Target sequence, an alpha/beta hydrolase from Xanthomonadales: MRGFAMGMLARRFQAAGFRTKVFEYASLAHGADRSAERLGESLRQLSDGGGAVHLVGHSLGGLVALLATVDQSLPGRTICLGSPLLGSEAARRVAKFASWTMGESGDRLIAGLDHWRGPREVGVIAGRLPYGLAQVLGGFGDDNDGTVRVAETQLPGIQDHLVLPASHSGLVFSQDVANASVGFLRTGRFAFGSR

Starting binder sequence, a nanobody (VHH): QVQLQESGGGLVQAGGSLRLSCKASGIPLGALDVTWYRQAPGKERELVALIDDPRRTYTVDSVKGRFTISRDNVQNTVYLEMNNLKPEDTAVYYCNAEFDLFGIDYWGQGTQVTVSS

Modelled complex:
Amino acid sequence: MRGFAMGMLARRFQAAGFRTKVFEYASLAHGADRSAERLGESLRQLSDGGGAVHLVGHSLGGLVALLATVDQSLPGRTICLGSPLLGSEAARRVAKFASWTMGESGDRLIAGLDHWRGPREVGVIAGRLPYGLAQVLGGFGDDNDGTVRVAETQLPGIQDHLVLPASHSGLVFSQDVANASVGFLRTGRFAFGSR
Amino acid sequence: QVQLQESGGGLVQAGGSLRLSCKASGIPLGALDVTWYRQAPGKERELVALIDDPRRTYTVDSVKGRFTISRDNVQNTVYLEMNNLKPEDTAVYYCNAEFDLFGIDYWGQGTQVTVSS
Repeated sequence: MRGFAMGMLARRFQAAGFRTKVFEYASLAHGADRSAERLGESLRQLSDGGGAVHLVGHSLGGLVALLATVDQSLPGRTICLGSPLLGSEAARRVAKFASWTMGESGDRLIAGLDHWRGPREVGVIAGRLPYGLAQVLGGFGDDNDGTVRVAETQLPGIQDHLVLPASHSGLVFSQDVANASVGFLRTGRFAFGSR
Repeated sequence: QVQLQESGGGLVQAGGSLRLSCKASGIPLGALDVTWYRQAPGKERELVALIDDPRRTYTVDSVKGRFTISRDNVQNTVYLEMNNLKPEDTAVYYCNAEFDLFGIDYWGQGTQVTVSS
């Protein structure tokens, strides 16, 4: 599903005039930190051609994108879609009874970051339709996308933050998310209110 | 350990129906994104249908109106109901379950569907 969903999002960016490449990182053998190292290497290679290389990450992928770019000054903007950048309550609850399903990224997902201090302007889009993993884990009590709470996405030091009516996976399929993302990549802010 | 097991494949005449099952052990499918893929000989694996929680579904245009994906959380099973089967639907069908938050997915071993004309 991730490759297909990211391919759909990539086609929307292509229609807006961007060249796109999907970076694959998911496996039980990879953690978030190791995936960030691999992404950082790819960025250096792509940036050798000149111009900005933008990043769009969903869920764990947003955290990977930030880890890959915190100590690099390569030009480009980064967007995180439904990423628990301040730490994941869902991951913490899973750790209590099913830690073996979390792979190598579990500790990083629980901990998150405290502040964005990297050179890139980061935009974050959170969803507020609470359908997903939380229905199995007992809910959250505040705005969330069913997996990630809006509060978990509000990392200090980011450039802009937007909340849209989408579930966790729905963020990747949403035309409104794609449109807002294009606006942020072009201007450094979300074009809220343009619908 | 997490395991996915597909079943329900077989030989069927064009116009017939099959119901594929993807049963999981070791992980609750109800909280995951579940996708059916297929791969015909000499072709790349292609997505056929997906379901996420809360039962939002997508099917590719070539099977829209003929295939339906559904989930039974009590049996921890996802189904692909295939109707009006055509010879071009002949492939090995694979179940994939994705635990998106952790960047992990699981694959079944596949089940063969053969549609004769």

The site spans the target's N-terminal residues M1, R2 and F4, a largely nonpolar patch around A91, V94, M102 and L109, and a more polar region around H58, S59, H168 and S169. The binder's CDR3 covers the nonpolar patch, while CDR2 lies near target Y131, S169 and F173. Numbering is sequential along each chain, not by an antibody scheme.

All structures and outcomes here are computed, and none is measured. Mutations are always in the binder, and each variant is compared with the incumbent, the best design so far.

## Variant 1

Q: What do P54A and D100V do to the starting design?

A: Predicted affinity increases greatly, and this becomes the incumbent. Binder D100 hydrogen-bonds to target H58. Valine gives that up, but stays against target H168, reaches R2 and bonds to S59 through its backbone. Binder A54 touches target Y131 as proline does. Avoiding a partly buried charge at 100 may help, though neither mutation is tested alone.

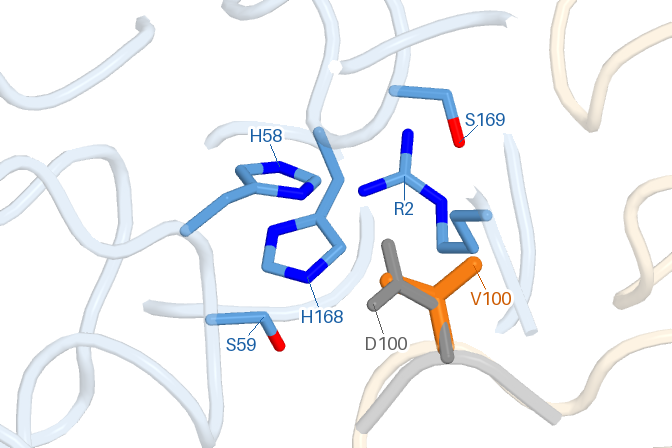
D100V near target H58, S59 and H168, with the old side chain gray, the new one orange and target residues blue. Each close-up shows one of several predicted models, with close polar atoms joined by dashes; a bond that most other predictions lack is treated as absent in the text.

## Variant 2

Q: How does the combination I27T, R56Y, E98Y and V100Q fare?

A: It is expected to reduce affinity sharply. Binder Q100 adds hydrogen bonds to target H58 and S169, but Y98 cannot keep the salt bridge to target R2, T27 loses target T101, and Y56 finds no steady partner. The new bonds apparently fail to offset the losses.

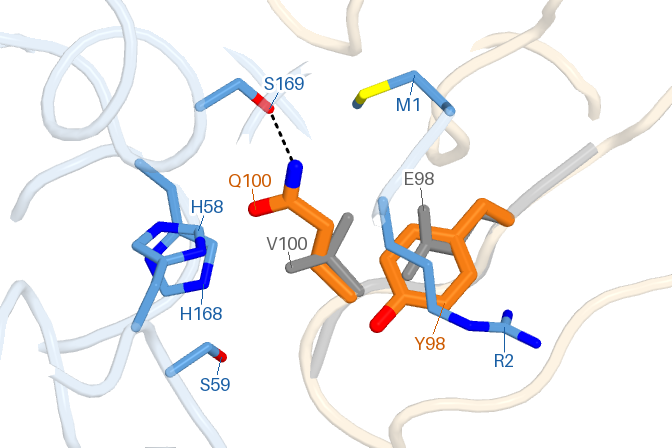
V100Q and E98Y with target R2, H58, H168 and S169.

## Variant 3

Q: What follows from F102L with G103E?

A: The variant is less likely to bind, by the model. Binder F102 lies against target A91, V94, M102, G106 and L109, whereas leucine keeps only M102. Binder E103 gains a salt bridge to target R2 and hydrogen bonds to Y25 and S27, so the thinner nonpolar packing is the likelier cause.

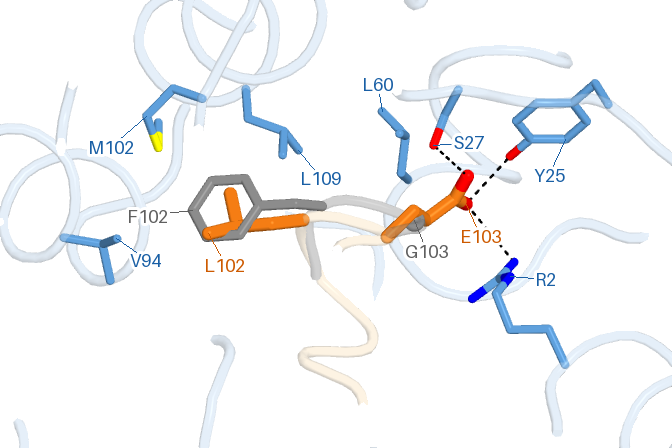
F102L and G103E with target R2, Y25, V94 and M102.

## Variant 4

Q: What about D53E and E98F?

A: Predicted affinity is essentially unchanged. The longer E53 reaches hydrogen bonds with target S167, S169 and the H168 backbone. Binder F98 trades the salt bridge for packing against target M1 and R2. Gains and losses may cancel, or both may matter little.

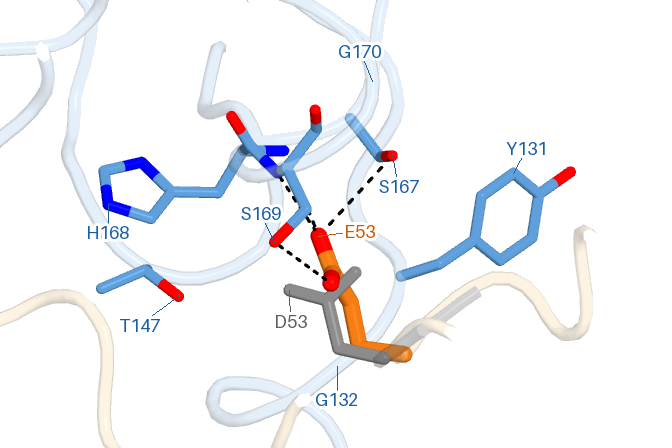
D53E with target S167, H168 and S169.

## Variant 5

Q: How does F102L fare alongside Y106H?

A: Predicted affinity decreases steeply. Binder L102 holds target M102 and L109 but lets go of A91, V94 and G106. The shorter H106 loses tyrosine's hydrogen bond to the target T101 backbone. Weakening two neighboring attachments could explain the size of the drop.

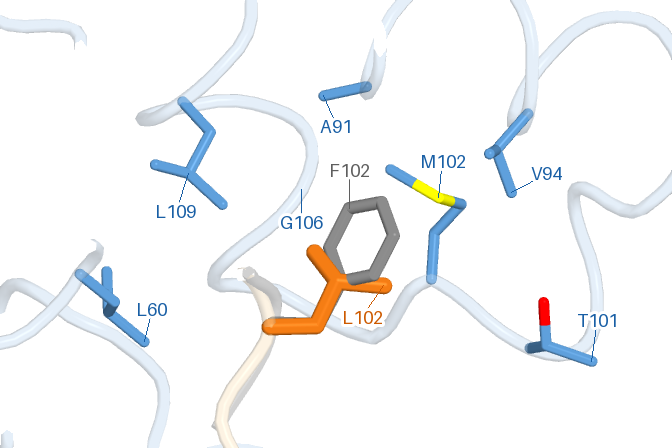
F102L with target A91, V94, M102 and L109.

## Variant 6

Q: What happens with G26V and L101Y?

A: This pair is far less likely to bind, by the model, which cannot place the binder with confidence. In the incumbent, the G26 backbone bonds to target W100, and L101 nestles among target P84, A90, A91, L109 and T147. Added bulk could disturb either spot, but there are no reliable new contacts to consult.

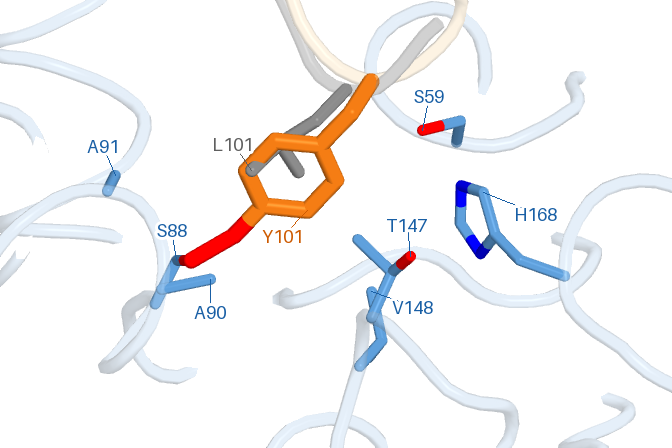
L101Y with target A90, A91 and T147.

## Variant 7

Q: Where do A31V and E98M lead?

A: They are expected to reduce affinity. Binder V31 adds target V136 to its contact with L133, while M98 stays against target R2 without a salt bridge. Binder D33 also loses its bridge to R2. Variant 4 tolerates both losses, so these contacts do not fully explain the result.

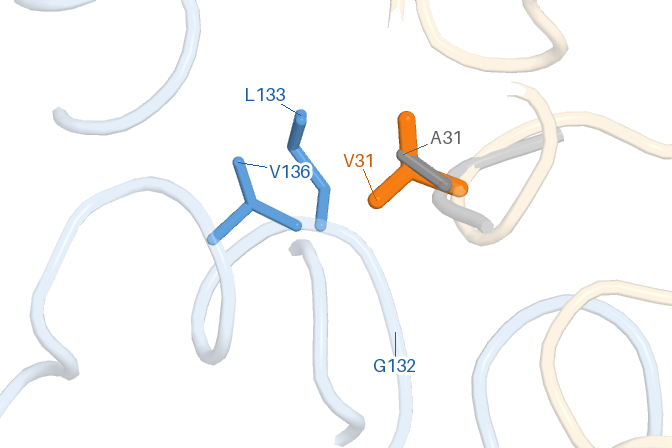
A31V with target G132, L133 and V136.

## Variant 8

Q: What comes of D52L, D53Q, R55G and Y58F in CDR2?

A: Predicted affinity increases, making this the new incumbent. Binder L52 keeps target S169 and adds F173, a natural partner for a nonpolar side chain. Binder Q53 turns loose contacts into hydrogen bonds with target T147 and the L133 backbone. Binder F58 still meets target F4, and position 55 has no steady partner before or after. The credit belongs to the set.

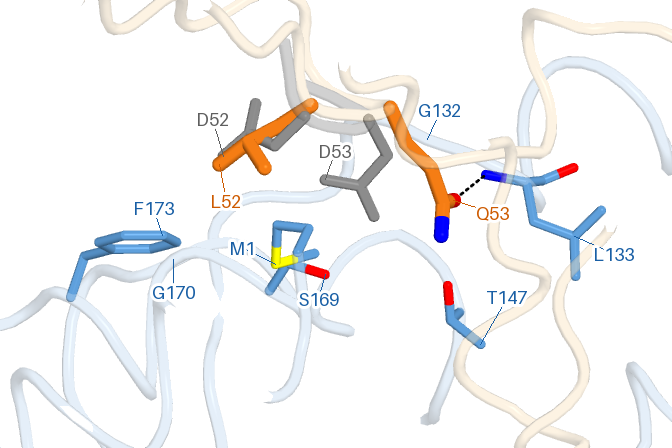
D53Q and D52L with target L133, T147, S169 and F173.

## Variant 9

Q: What is the effect of A31G and L52E?

A: Predicted affinity holds about level. Position 31 only grazes target L133 and V136 either way. Binder E52 keeps target S169 but loses F173, which binder L50 picks up. Leucine at 52 therefore looks dispensable.

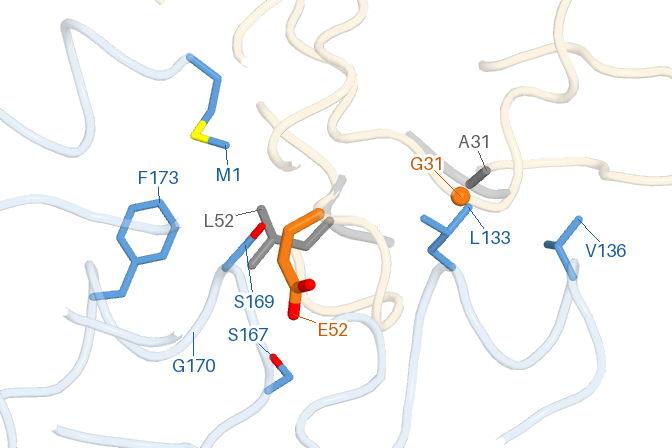
L52E and A31G with target L133, V136, S169 and F173.

## Variant 10

Q: How do Q53E and F102L compare with the incumbent?

A: Predicted affinity decreases. Binder E53 exchanges the bonds to target L133 and T147 for one to S169. Binder L102 retains target M102 but loses A91, V94 and L109. Either change could contribute.

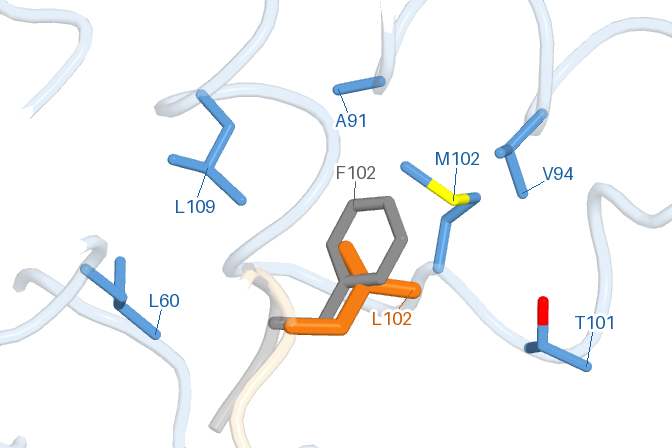
F102L with target A91, V94, M102 and L109.

## Variant 11

Q: What do L101W and I104V bring?

A: A large decrease in predicted affinity. Binder W101 reaches target V94 and L133 but gives up P84, A91 and L109, while binder F102 loses target V94. The smaller V104 no longer rests against target L28 and M102. The bulky indole may fit leucine's space poorly and disturb its neighbors.

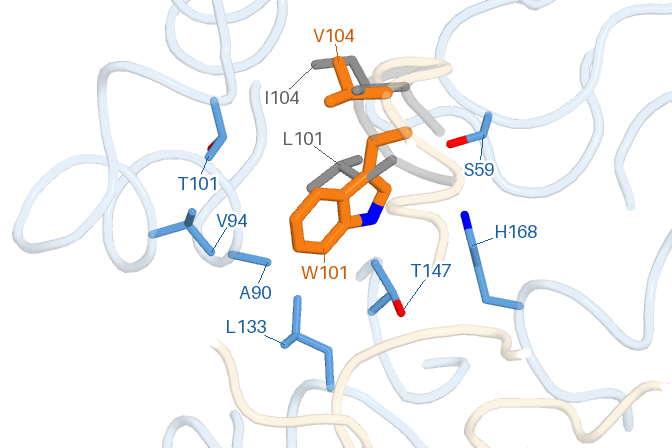
L101W and I104V with target A90, V94, T101 and L133.

## Variant 12

Q: And D33E with L101V?

A: These are expected to reduce affinity greatly. Binder E33 preserves aspartate's contact with target M1 and bond to S169. Binder V101 keeps target P84 and T147 but loses A90, A91 and L109, suggesting that valine is too short to fill this space.

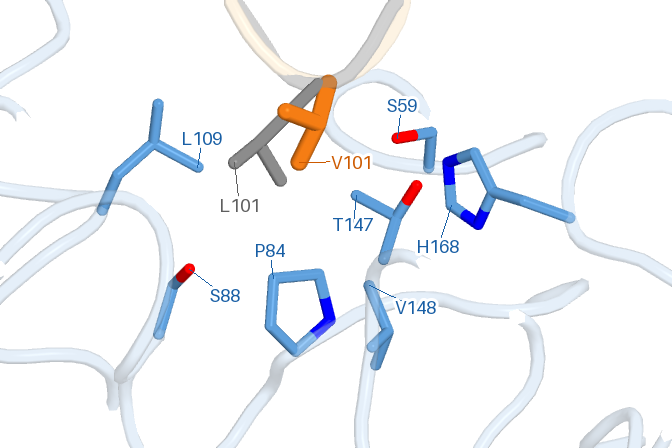
L101V with target P84, L109 and T147.

## Variant 13

Q: What happens when L101Y joins F102L?

A: By the model, the variant is much less likely to bind. Binder Y101 hydrogen-bonds to target S88 and reaches V148 and H168, but leaves A90 and A91. Binder L102 loses target A91 and L109, and Q53 loses both its hydrogen bonds. The new polar contact seems a poor substitute for the original fit.

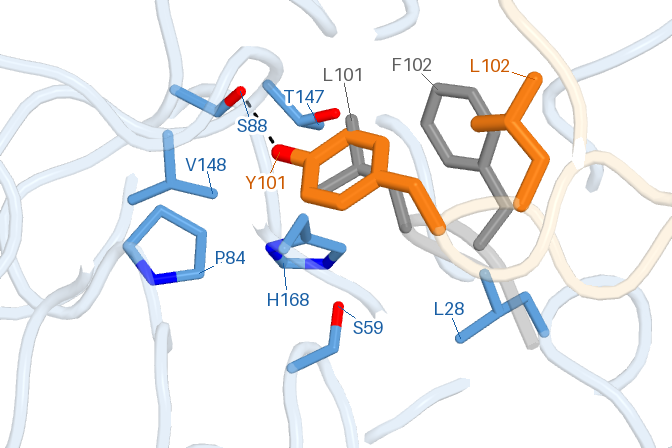
L101Y and F102L with target P84, S88, V148 and H168.

## Variant 14

Q: How does the model judge L52Y and F99E?

A: Predicted affinity decreases markedly. Binder Y52 touches target S169 and F173 just as leucine does. Binder E99 loses phenylalanine's contact with target T101 and puts a charge beside nonpolar L133, which makes it the more plausible cause.

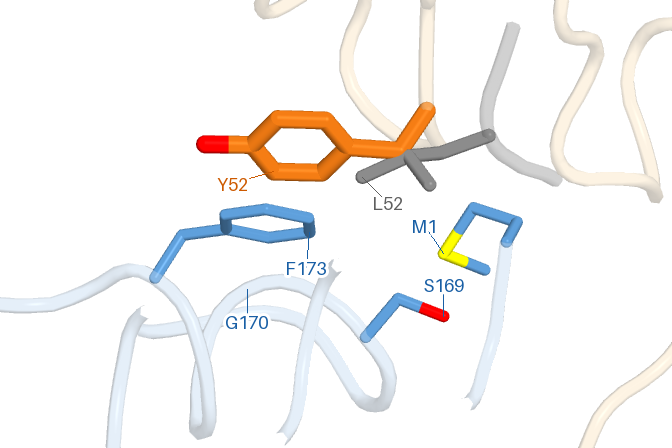
L52Y with target M1, S169 and F173.

## Variant 15

Q: What results from R56E with I104V?

A: The pair is expected to enhance affinity and becomes the incumbent. Binder R56 only brushes target F173, whereas glutamate accepts a hydrogen bond from target S167. Binder V104 gives up firm contact with target L28 and M102. The new bond may drive the gain, though it is not isolated. Since V104 is tolerated here, suspicion in variant 11 falls on W101.

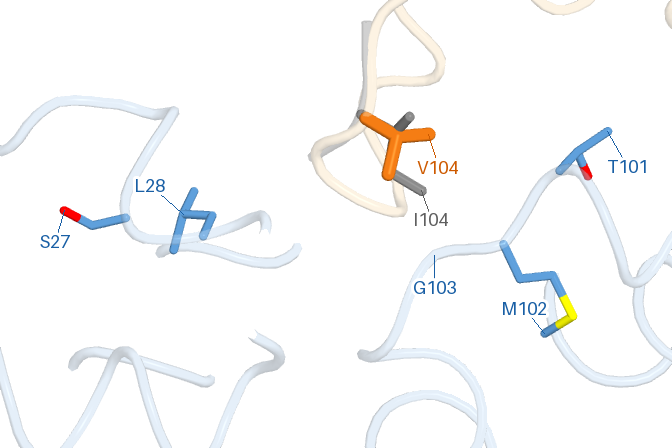
I104V with target L28, T101 and M102.

## Variant 16

Q: What do E98L and G103E change?

A: Predicted affinity stays about the same. Binder L98 still touches target R2, while E103 takes over the salt bridge and bonds to target Y25 and S27. Moving the charge appears to be an even trade, and the incumbent stays.

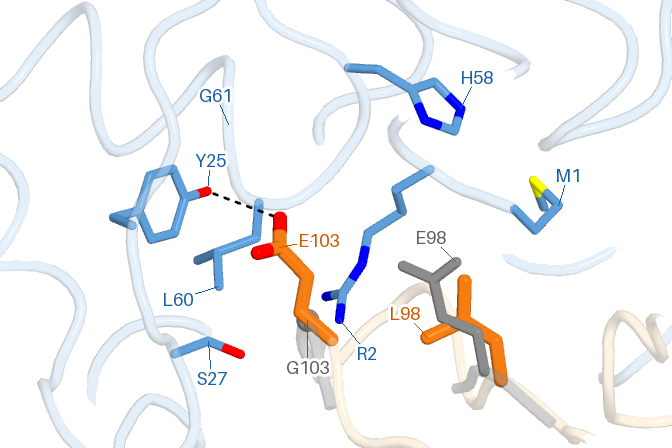
G103E and E98L with target R2, Y25, S27 and L60.

## Variant 17

Q: What is the result of G30S with F102L?

A: Predicted affinity decreases. Position 30 remains only loosely in touch with target G132, L133 and V136. Binder L102 keeps target M102 and gains T101, but loses A91, V94 and L109. Every variant carrying F102L falls behind, which implicates it, although it never appears alone.

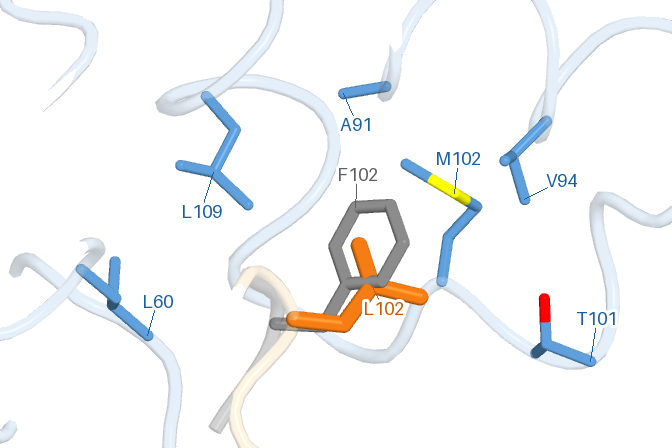
F102L with target A91, V94, T101, M102 and L109.

## What the target favors

The best design is variant 15, which carries D52L, D53Q, P54A, R55G, R56E, Y58F, D100V and I104V. Its predicted affinity is far above the start's, and its interface is modelled with confidence.

Its sequence: QVQLQESGGGLVQAGGSLRLSCKASGIPLGALDVTWYRQAPGKERELVALILQAGETFTVDSVKGRFTISRDNVQNTVYLEMNNLKPEDTAVYYCNAEFVLFGVDYWGQGTQVTVSS

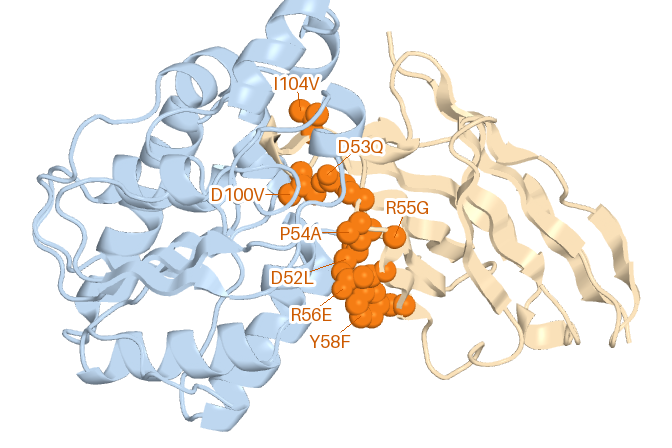
The whole final complex, with the target pale blue, the binder pale orange and side chains that differ from the start as orange spheres.

The predictions favor a nonpolar CDR3 core: F99 against target T101 and L133, V100 beside target H168, L101 among target P84, A90, A91, L109 and T147, and F102 across target A91, V94, M102 and L109. Shape seems to matter most at binder 101, where variants with smaller or larger side chains all fare much worse.

Around this core, they favor polar groups within reach of a partner: binder Q53 with target T147 and the L133 backbone, E56 with target S167, and Y106 with the target T101 backbone. An acid near target R2 fits but appears optional, and binder positions 52 and 104 allow some latitude.

The models argue against charging binder 99, resizing 101, shrinking 102, or trading snug nonpolar packing for extra hydrogen bonds. Because mutations always come in groups, these preferences remain inferences.